Mutations in a minibinder against a Bacteroidota DUF4340 domain-containing protein

The surface that the starting binder covered on the target, a DUF4340 domain-containing protein from Bacteroidota, comprised a helix with both aliphatic and polar side chains, neighbouring loops bearing glutamates and isoleucines, and a partly aromatic patch nearer the N-terminus. The binder, an 86-residue minibinder, met this surface mainly through two helices. Nothing was measured in a laboratory: the structures were predicted, and each effect was computed from the modelled interface.

Target sequence: MKYFLTCILILLMQEVNSQIKAVTEKGDTIYVYDNGTWSFELLDELPDDSDELNFLSDVLVPDTIAQHFLVPGNATKEVSDARGMFTIRYDENKWRRVPPATLNEEADFAFQAKETDIWSIVIAEEITISPDKLFLIAKNTMKERIGYEPKVIKTEVRTVNGSEVVRGVLLAEFSGITFIFDTYYFSNDLGSVQFTTYTSDKIWERNEDLILELLNGFIGN

Starting binder sequence: NRETQILEDDFENGAYLRIEIEVDPDAPLDSDVGDTVTVEVNFDGLTEDQVLFLIAKVLKFMRKGKFSNGAKKVLKKIIFELESKL

Predicted starting complex, target first:
């Protein structure tokens, strides 16, 4: 039963106010600190959850693109993350902002191309996850949604406005339509972001330059 | 007056995660205190797909919840532990 798997708490209370020892039913020990954090090992100081993850995540080997990309000259309209993590500059003659919930309830920002059927969403997270792992999470989320492994069209490392991003391009079929999801993944000490465009494979092939103009408006802090 | 939010998943191979957060609606969101977090875990035998799935679920839970900074630190630690298995 699920409740049989509940942690068995063994309290070793000391005059130190920084932790409570607990033992799971499986015998794993966790340390719960007064600030609501915990670990599998007793810590002398609370771990920094943002800065060290990038050194542990060198599993994905994408194409490194030597070119540096900059905000397009006509991308003069701007939206900024509420926490100061990133800014997106876009060309309002080619793209309009739409209410995010109309496209994806998880999105912080959303865009639609004015002259063709291309949509874009931006999803930000408060935790720093390396861009390569964020791509793996996104790919698995798509797999769960469609019931099979989406095809990876390309994976690249790019320098965009001085920031390193991972570009992951996924192909998946929805309701008989083949969609391309072309995404920039970025993280810094403030969090992580996915900047995704999606459209049909045929529209993507004809409009990759328009899509990259939007994506290259991404400015990491 | 406290609100309880629960994230719970178990798998046929015996792996599981349960997170229960009791939120004090009167506590400041930028506070490190005020929320009570209970965690029950078995990460043994998680497949890569299960790890990725759980990370996505905890991310959504943290984004949707109006949790204190202290509770968010626990959620971030859970994500870190899952990520270490990739």
């Amino acid at each position: 039963m699920k409740y049989f798997l509940t942690c068995i708490l063994i309290l070793l209370m000391q005059e130190v106010n920084s932790q409570i020892k607990a033992v799971t039913e499986k015998g794993d020990t966790i340390y719960v600190y007064d600030n609501g954090t915990w670990s599998f090992e007793l810590l002398d100081e609370l771990p920094d959850d943002s800065d060290e993850l990038n050194f542990l995540s060198d599993v994905l080997v994408p194409d490194t693109i030597a070119q540096h990309f900059l905000v397009p000259g006509n991308a003069t309209k701007e939206v900024s993350d509420a926490r100061g993590m990133f800014t997106i500059r876009y060309d309002e003659n080619k793209w309009r902002r739409v209410p995010p919930a109309t496209l994806n309830e998880e999105a912080d920002f959303a865009f639609q191309a004015k002259e063709t059927d291309i949509w874009s969403i931006v999803i930000a997270e408060e935790i720093t996850i390396s861009p390569d792992k964020l791509f793996l999470i996104a790919k698995n989320t798509m797999k769960e949604r469609i019931g099979y492994e989406p095809k990876v069209i390309k994976t690249e490392v790019r320098t965009v406005n001085g920031s390193e991003v991972v570009r992951g391009v996924l192909l998946a079929e929805f309701s008989g339509i083949t969609f391309i999801f072309d995404t920039y993944y970025f993280s810094n000490d403030l969090g992580s972001v996915q900047f995704t465009t999606y459209t049909s494979d045929k529209i993507w092939e004809r409009n990759e330059d328009l899509i990259l103009e939007l994506l290259n408006g991404f400015i990491g802090n | 007056n406290r609100e309880t939010q629960i994230l719970e998943d178990d798998f046929e191979n015996g792996a599981y995660l349960r997170i229960e957060i009791e939120v004090d609606p009167d506590a400041p969101l930028d506070s490190d205190v005020g929320d009570t977090v209970t965690v029950e875990v078995n990460f043994d035998g998680l497949t890569e797909d299960q790890v990725l799935f759980l990370i996505a679920k905890v991310l959504k839970f943290m984004r949707k919840g109006k949790f204190s900074n202290g509770a968010k630190k626990v959620l971030k630690k859970i994500i870190f532990e899952l990520e270490s298995k990739l």

Each step made one mutation in the current lead, the best design up to that point, and was compared with that lead. The starting design served as the first lead.

1. A56->V, in helix 1 of the binder, was predicted to bind far worse. The alanine had only grazed target I137 and T141, and with valine the binder could not be placed on the target with confidence. A branched side chain may have been too bulky so close to the target helix, although no reliable structure was available to confirm this. The starting design remained the lead.

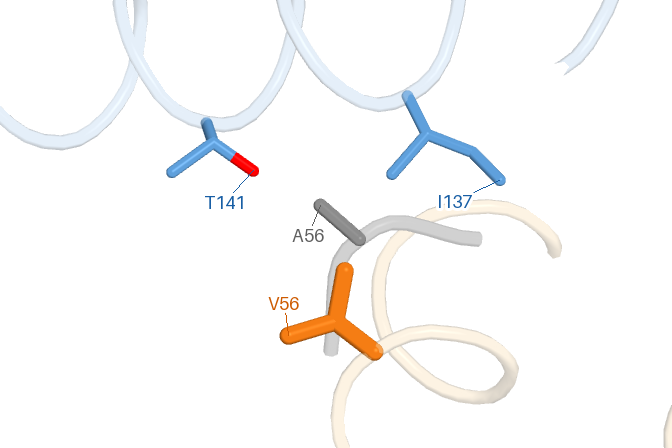
Close-up of A56->V, with the old side chain in gray, the new one in orange, and target I137 and T141 in blue. Here and below, any dashes link polar atoms that lie close in one sampled model; the text counts only contacts that most of the models share.

2. L52->V, also in helix 1, gave much weaker predicted binding. The leucine had rested against L136, I137 and N140 on the target helix, whereas the valine variant had no reliably modelled position. Valine is shorter and less suited to a helix, so it probably could not fill the same space. Leucine was retained.

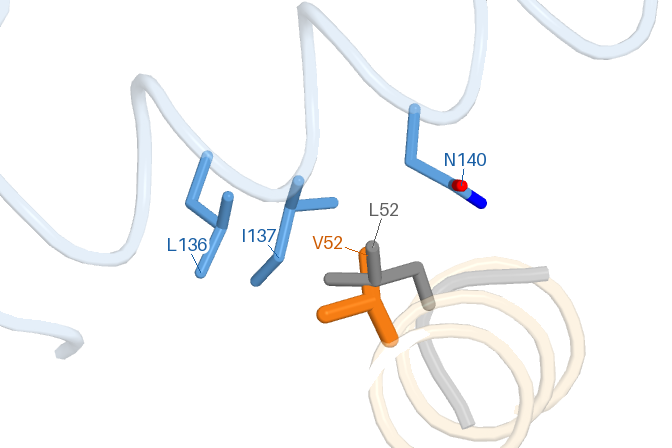
The L52->V site is shown with target L136, I137 and N140.

3. F53->S, in helix 1, was predicted to boost binding. The phenylalanine ring had lain against target E144; the serine formed a hydrogen bond to that residue, and the binder adopted a different pose. A small hydroxyl plausibly suited the charged carboxylate better than a large nonpolar ring did. This variant became the current lead.

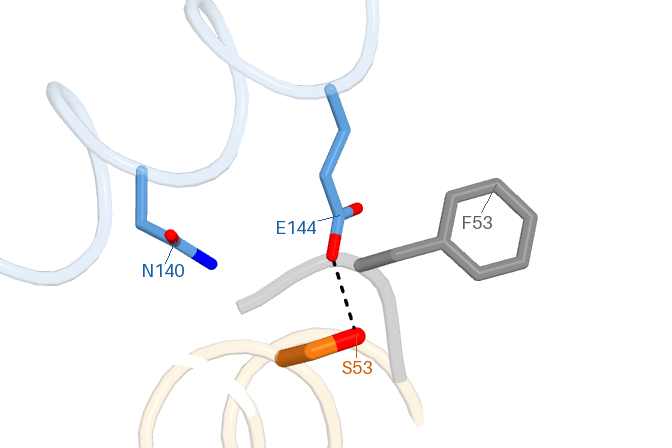
F53->S is shown beside target N140 and E144.

4. With L59->T, further along helix 1, the design was expected to be a weaker binder. In the current lead, the leucine had made a nonpolar contact with target I129. The threonine lay against target E125 instead, in a changed pose, which suggested that a short polar side chain could not replace the hydrophobic reach of leucine. The mutation was dropped.

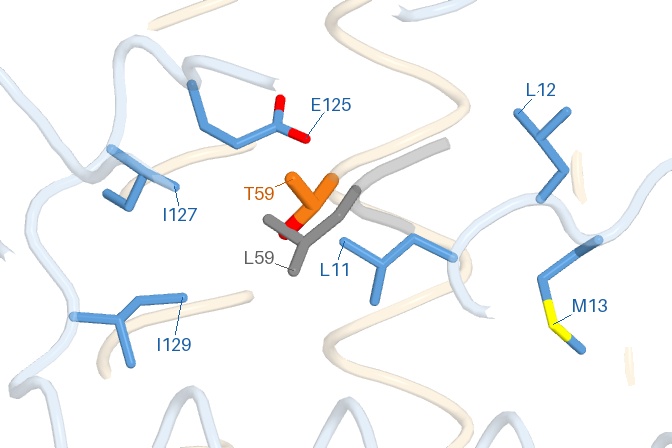
The view of L59->T includes target L11, L12, M13, E125, I127 and I129.

5. N42->Y, in strand 3 of the binder, left predicted binding about the same. The asparagine had no consistent partner on the target, while the tyrosine reached target K26 as the pose shifted. The added contact brought no evident benefit, and the lead was unchanged.

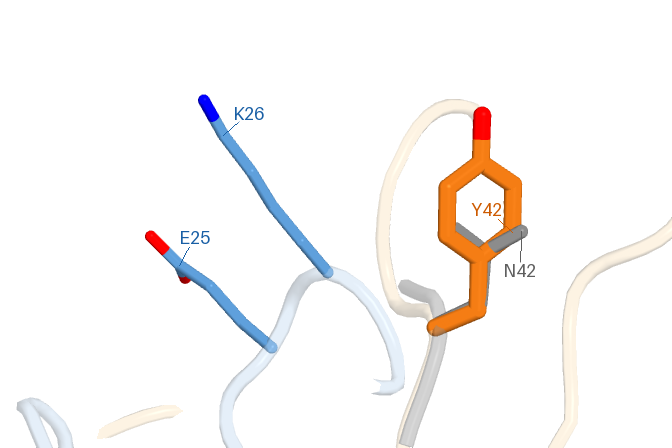
N42->Y is shown near target E25 and K26, with the old binder laid onto the new pose.

6. E40->D, also in strand 3, made no appreciable difference to predicted binding. The mutation shortened the side chain and preserved its negative charge, and neither form engaged the target steadily. Although the binder was modelled in another pose, the outcome was consistent with a position outside the interface. Glutamate was kept.

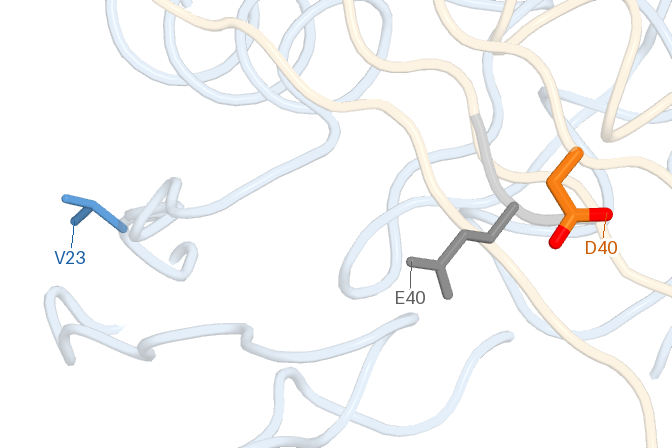
E40->D is shown with target V23.

7. The variant carrying T47->L, in a binder loop, was predicted to bind about as well as the current lead. Neither threonine nor leucine held a contact with the target, so the more hydrophobic side chain apparently found nothing to bury itself against, despite some movement of the binder. It was not carried forward.

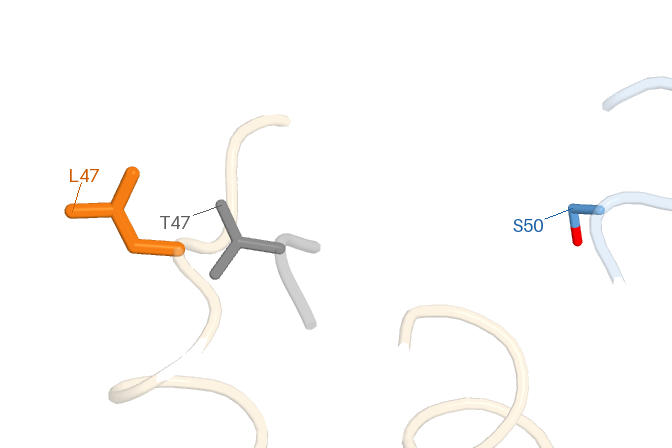
The T47->L site is shown with target S50.

8. After S31->L, in another binder loop, predicted binding was essentially unchanged. The pose differed, but the leucine, like the serine before it, made no lasting contact with the target. The lead retained serine.

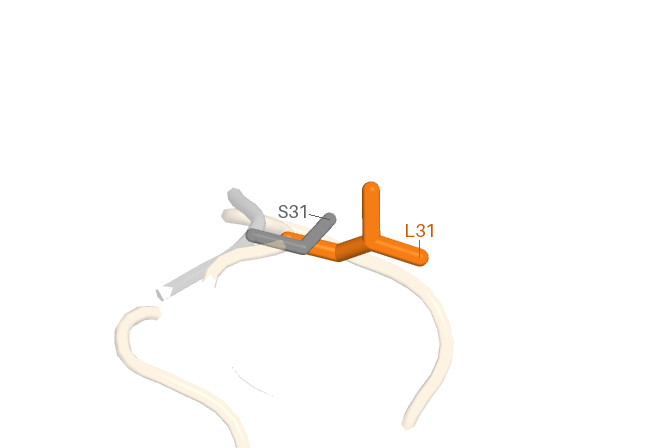
Close-up of S31->L, with no target residue near enough to be drawn.

9. V41->M, in strand 3, had a neutral effect on predicted binding. The valine had lacked a steady target contact, whereas the longer methionine lay against target W38 and F40 in a shifted pose. Methionine often pairs well with aromatic rings, and the contacts did not explain why it gave no advantage here. The mutation was not kept.

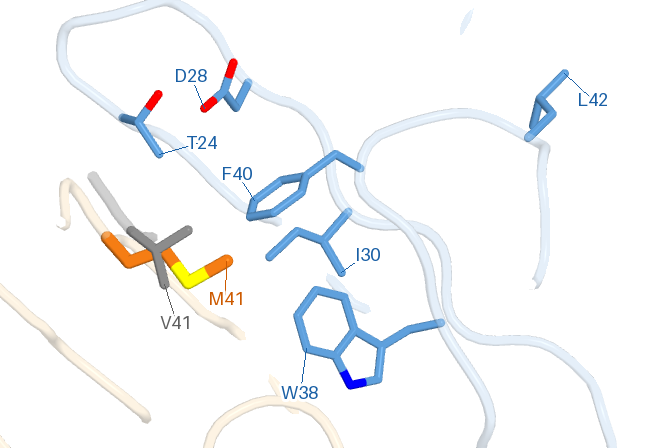
V41->M is shown among target T24, D28, I30, W38, F40 and L42.

10. I79->K, in helix 2 of the binder, was predicted to diminish binding. The isoleucine had sat against target I127. In a different pose, the lysine touched target I127 and I129, formed a salt bridge with target E52 and hydrogen-bonded to the backbone of target T128. The added contacts did not account for the loss, but placing a charge beside nonpolar side chains may have cost more than they returned. Isoleucine stayed in the lead.

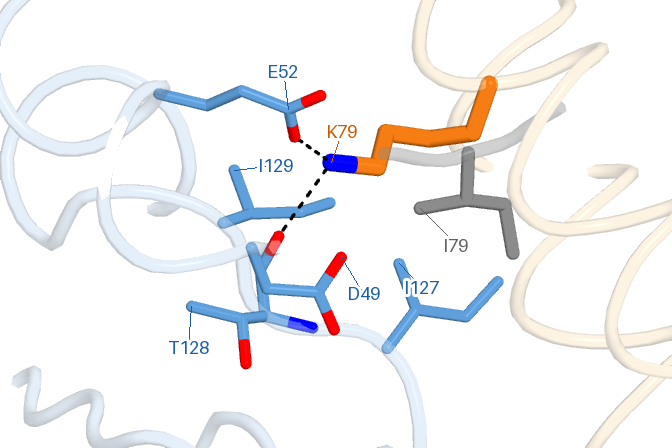
The view of I79->K includes target D49, E52, I127, T128 and I129.

11. With K64->R, in helix 1, predicted binding was stronger. The lysine had formed salt bridges with target E105 and E106 and lain against the latter, yet the arginine only brushed E106. As the pose shifted, binder K77 gained a contact with target F40, and binder F80 lost its contact with target I127. The contacts at the mutated position did not explain the improvement. This variant, which also carried F53->S, became the current lead.

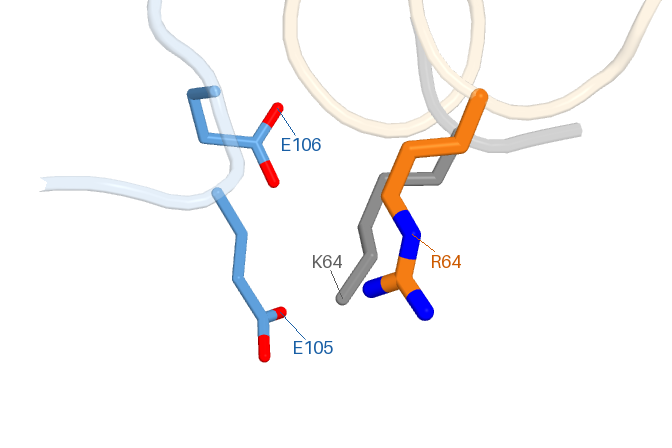
K64->R is shown beside target E105 and E106.

12. K85->M, in helix 2 near the binder's C-terminus, was predicted to bind neither better nor worse. The lysine had made only a glancing contact with target L53, and the methionine, in an altered pose, had no steady partner. The charge at this position therefore appeared to contribute little, and the lead stood.

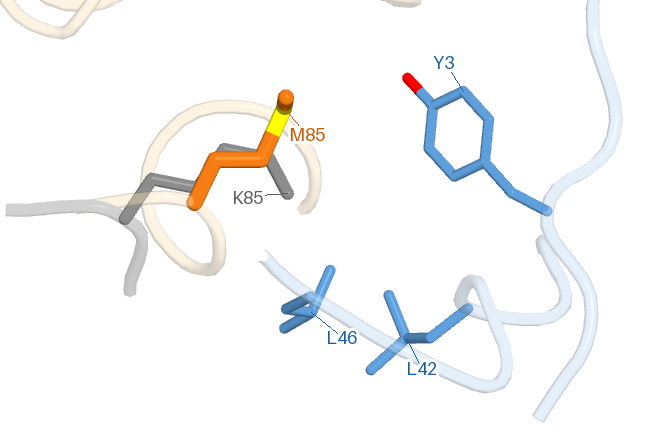
The K85->M site is shown with target Y3, L42 and L46.

13. F80->R, in helix 2, produced a design expected to be a stronger binder. In the current lead, the phenylalanine had no persistent contact with the target. With a shift in pose, the arginine lay along target I127 and hydrogen-bonded to the backbone of target T128. Its aliphatic stem and polar tip probably matched a loop that offered both a nonpolar side chain and accessible backbone. The mutation joined F53->S and K64->R in the lead.

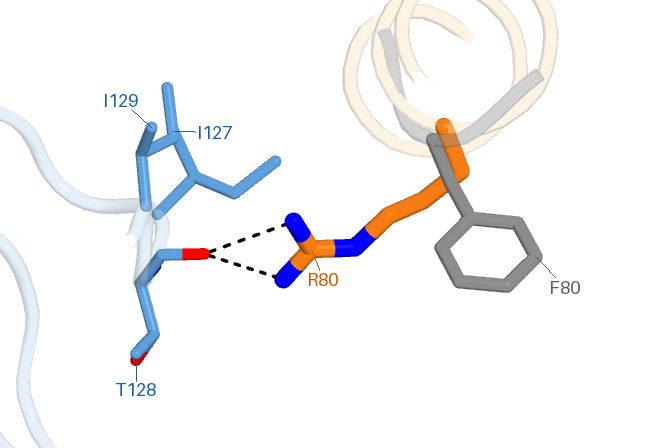
F80->R is shown with target I127, T128 and I129.

14. R63->K, in helix 1, left predicted binding at about the level of the current lead. The arginine had contacted target E106, I123 and E125, forming salt bridges with the glutamates. The lysine instead paired with target D108 and hydrogen-bonded to the backbone of target E106 and A124. The pose shifted, and binder M62 and R64 lost their packing against target I127 and E106, respectively. The new polar contacts may have offset these losses. Arginine was retained.

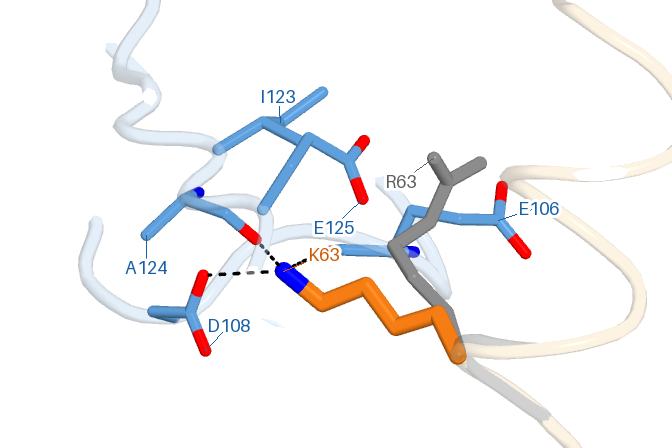
R63->K is shown with target E106, D108, I123, A124 and E125, with the old binder superimposed on the new pose.

15. L52->N, in helix 1, was predicted to bind worse. The leucine had covered target L136, I137 and N140; the asparagine, in a different pose, still met I137 and N140 but no longer L136. Together with the valine in step 2, this suggested that the site needed a side chain of leucine's size and nonpolar shape. The lead kept leucine.

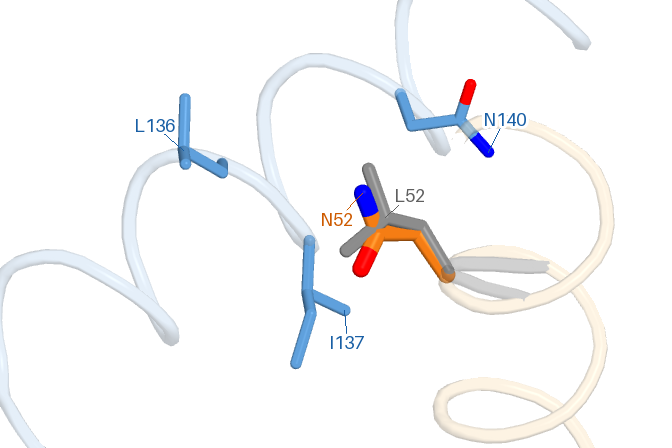
L52->N is shown against target L136, I137 and N140, with the old binder overlaid on the new pose.

16. R63->S, in helix 1, gave weaker predicted binding. The arginine's salt bridges to target E106 and E125 and its contact with target I123 gave way to a hydrogen bond from serine to E106, and the pose changed. Because lysine had been tolerated in step 14, a long, positively charged side chain seemed to be what this acidic patch required. The mutation was discarded.

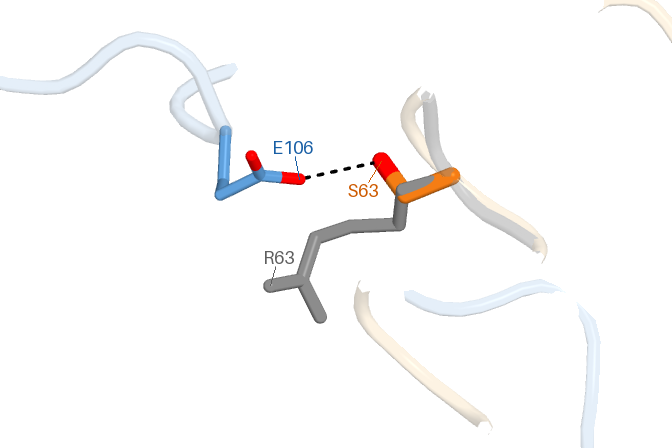
R63->S is shown beside target E106.

The best design overall was the lead established in step 13, F53->S + K64->R + F80->R. It was predicted to bind far better than the starting design, and its interface was modelled with confidence.

Final binder sequence: NRETQILEDDFENGAYLRIEIEVDPDAPLDSDVGDTVTVEVNFDGLTEDQVLSLIAKVLKFMRRGKFSNGAKKVLKKIIRELESKL

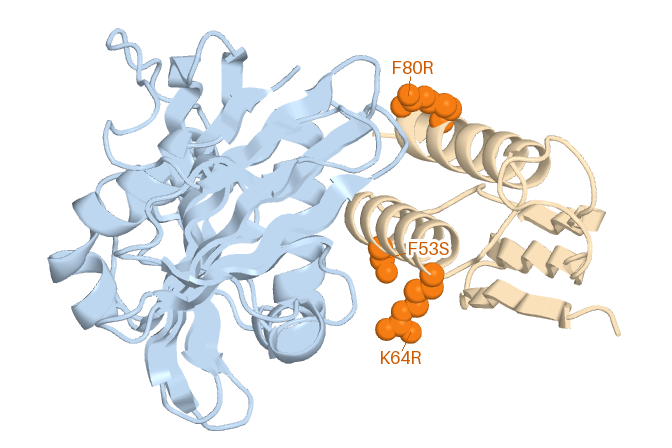
The whole final complex is shown with the target in pale blue, the binder in pale orange, and the side chains that differ from the start as orange spheres.

The predictions favored a binder whose two helices placed nonpolar side chains on the target's aliphatic residues and matched the surrounding charges. Against the target helix, binder L52 covered L136, I137 and N140, supported by binder I55 on target I137 and by binder D49, which formed a salt bridge with target K143. Leucine was preferred at binder position 52, the small alanine at 56, and a hydrogen-bonding serine at 53, opposite target E144. At the target loop bearing I127 and I129, the models favored hydrophobic L59 and I79 on the binder, with R80 adding a hydrogen bond to the target backbone; binder M62 and K76 also lay against target I127.

The acidic patch of target E105, E106 and E125 was best matched by long, positively charged side chains. Arginine or lysine served at binder position 63, and arginine was preferred at 64, where it formed salt bridges with target E105 and E106 in the final model. Further salt bridges joined binder K72 to target E126 and binder E83 to target K133, although these positions were not varied. The predictions argued against valine at binder position 56, shorter or polar replacements for the leucines at 52 and 59, phenylalanine at 53, lysine at 79 and a short, uncharged residue at 63. The mutations tried in the binder's strand 3, loops and C-terminal end offered no predicted gain.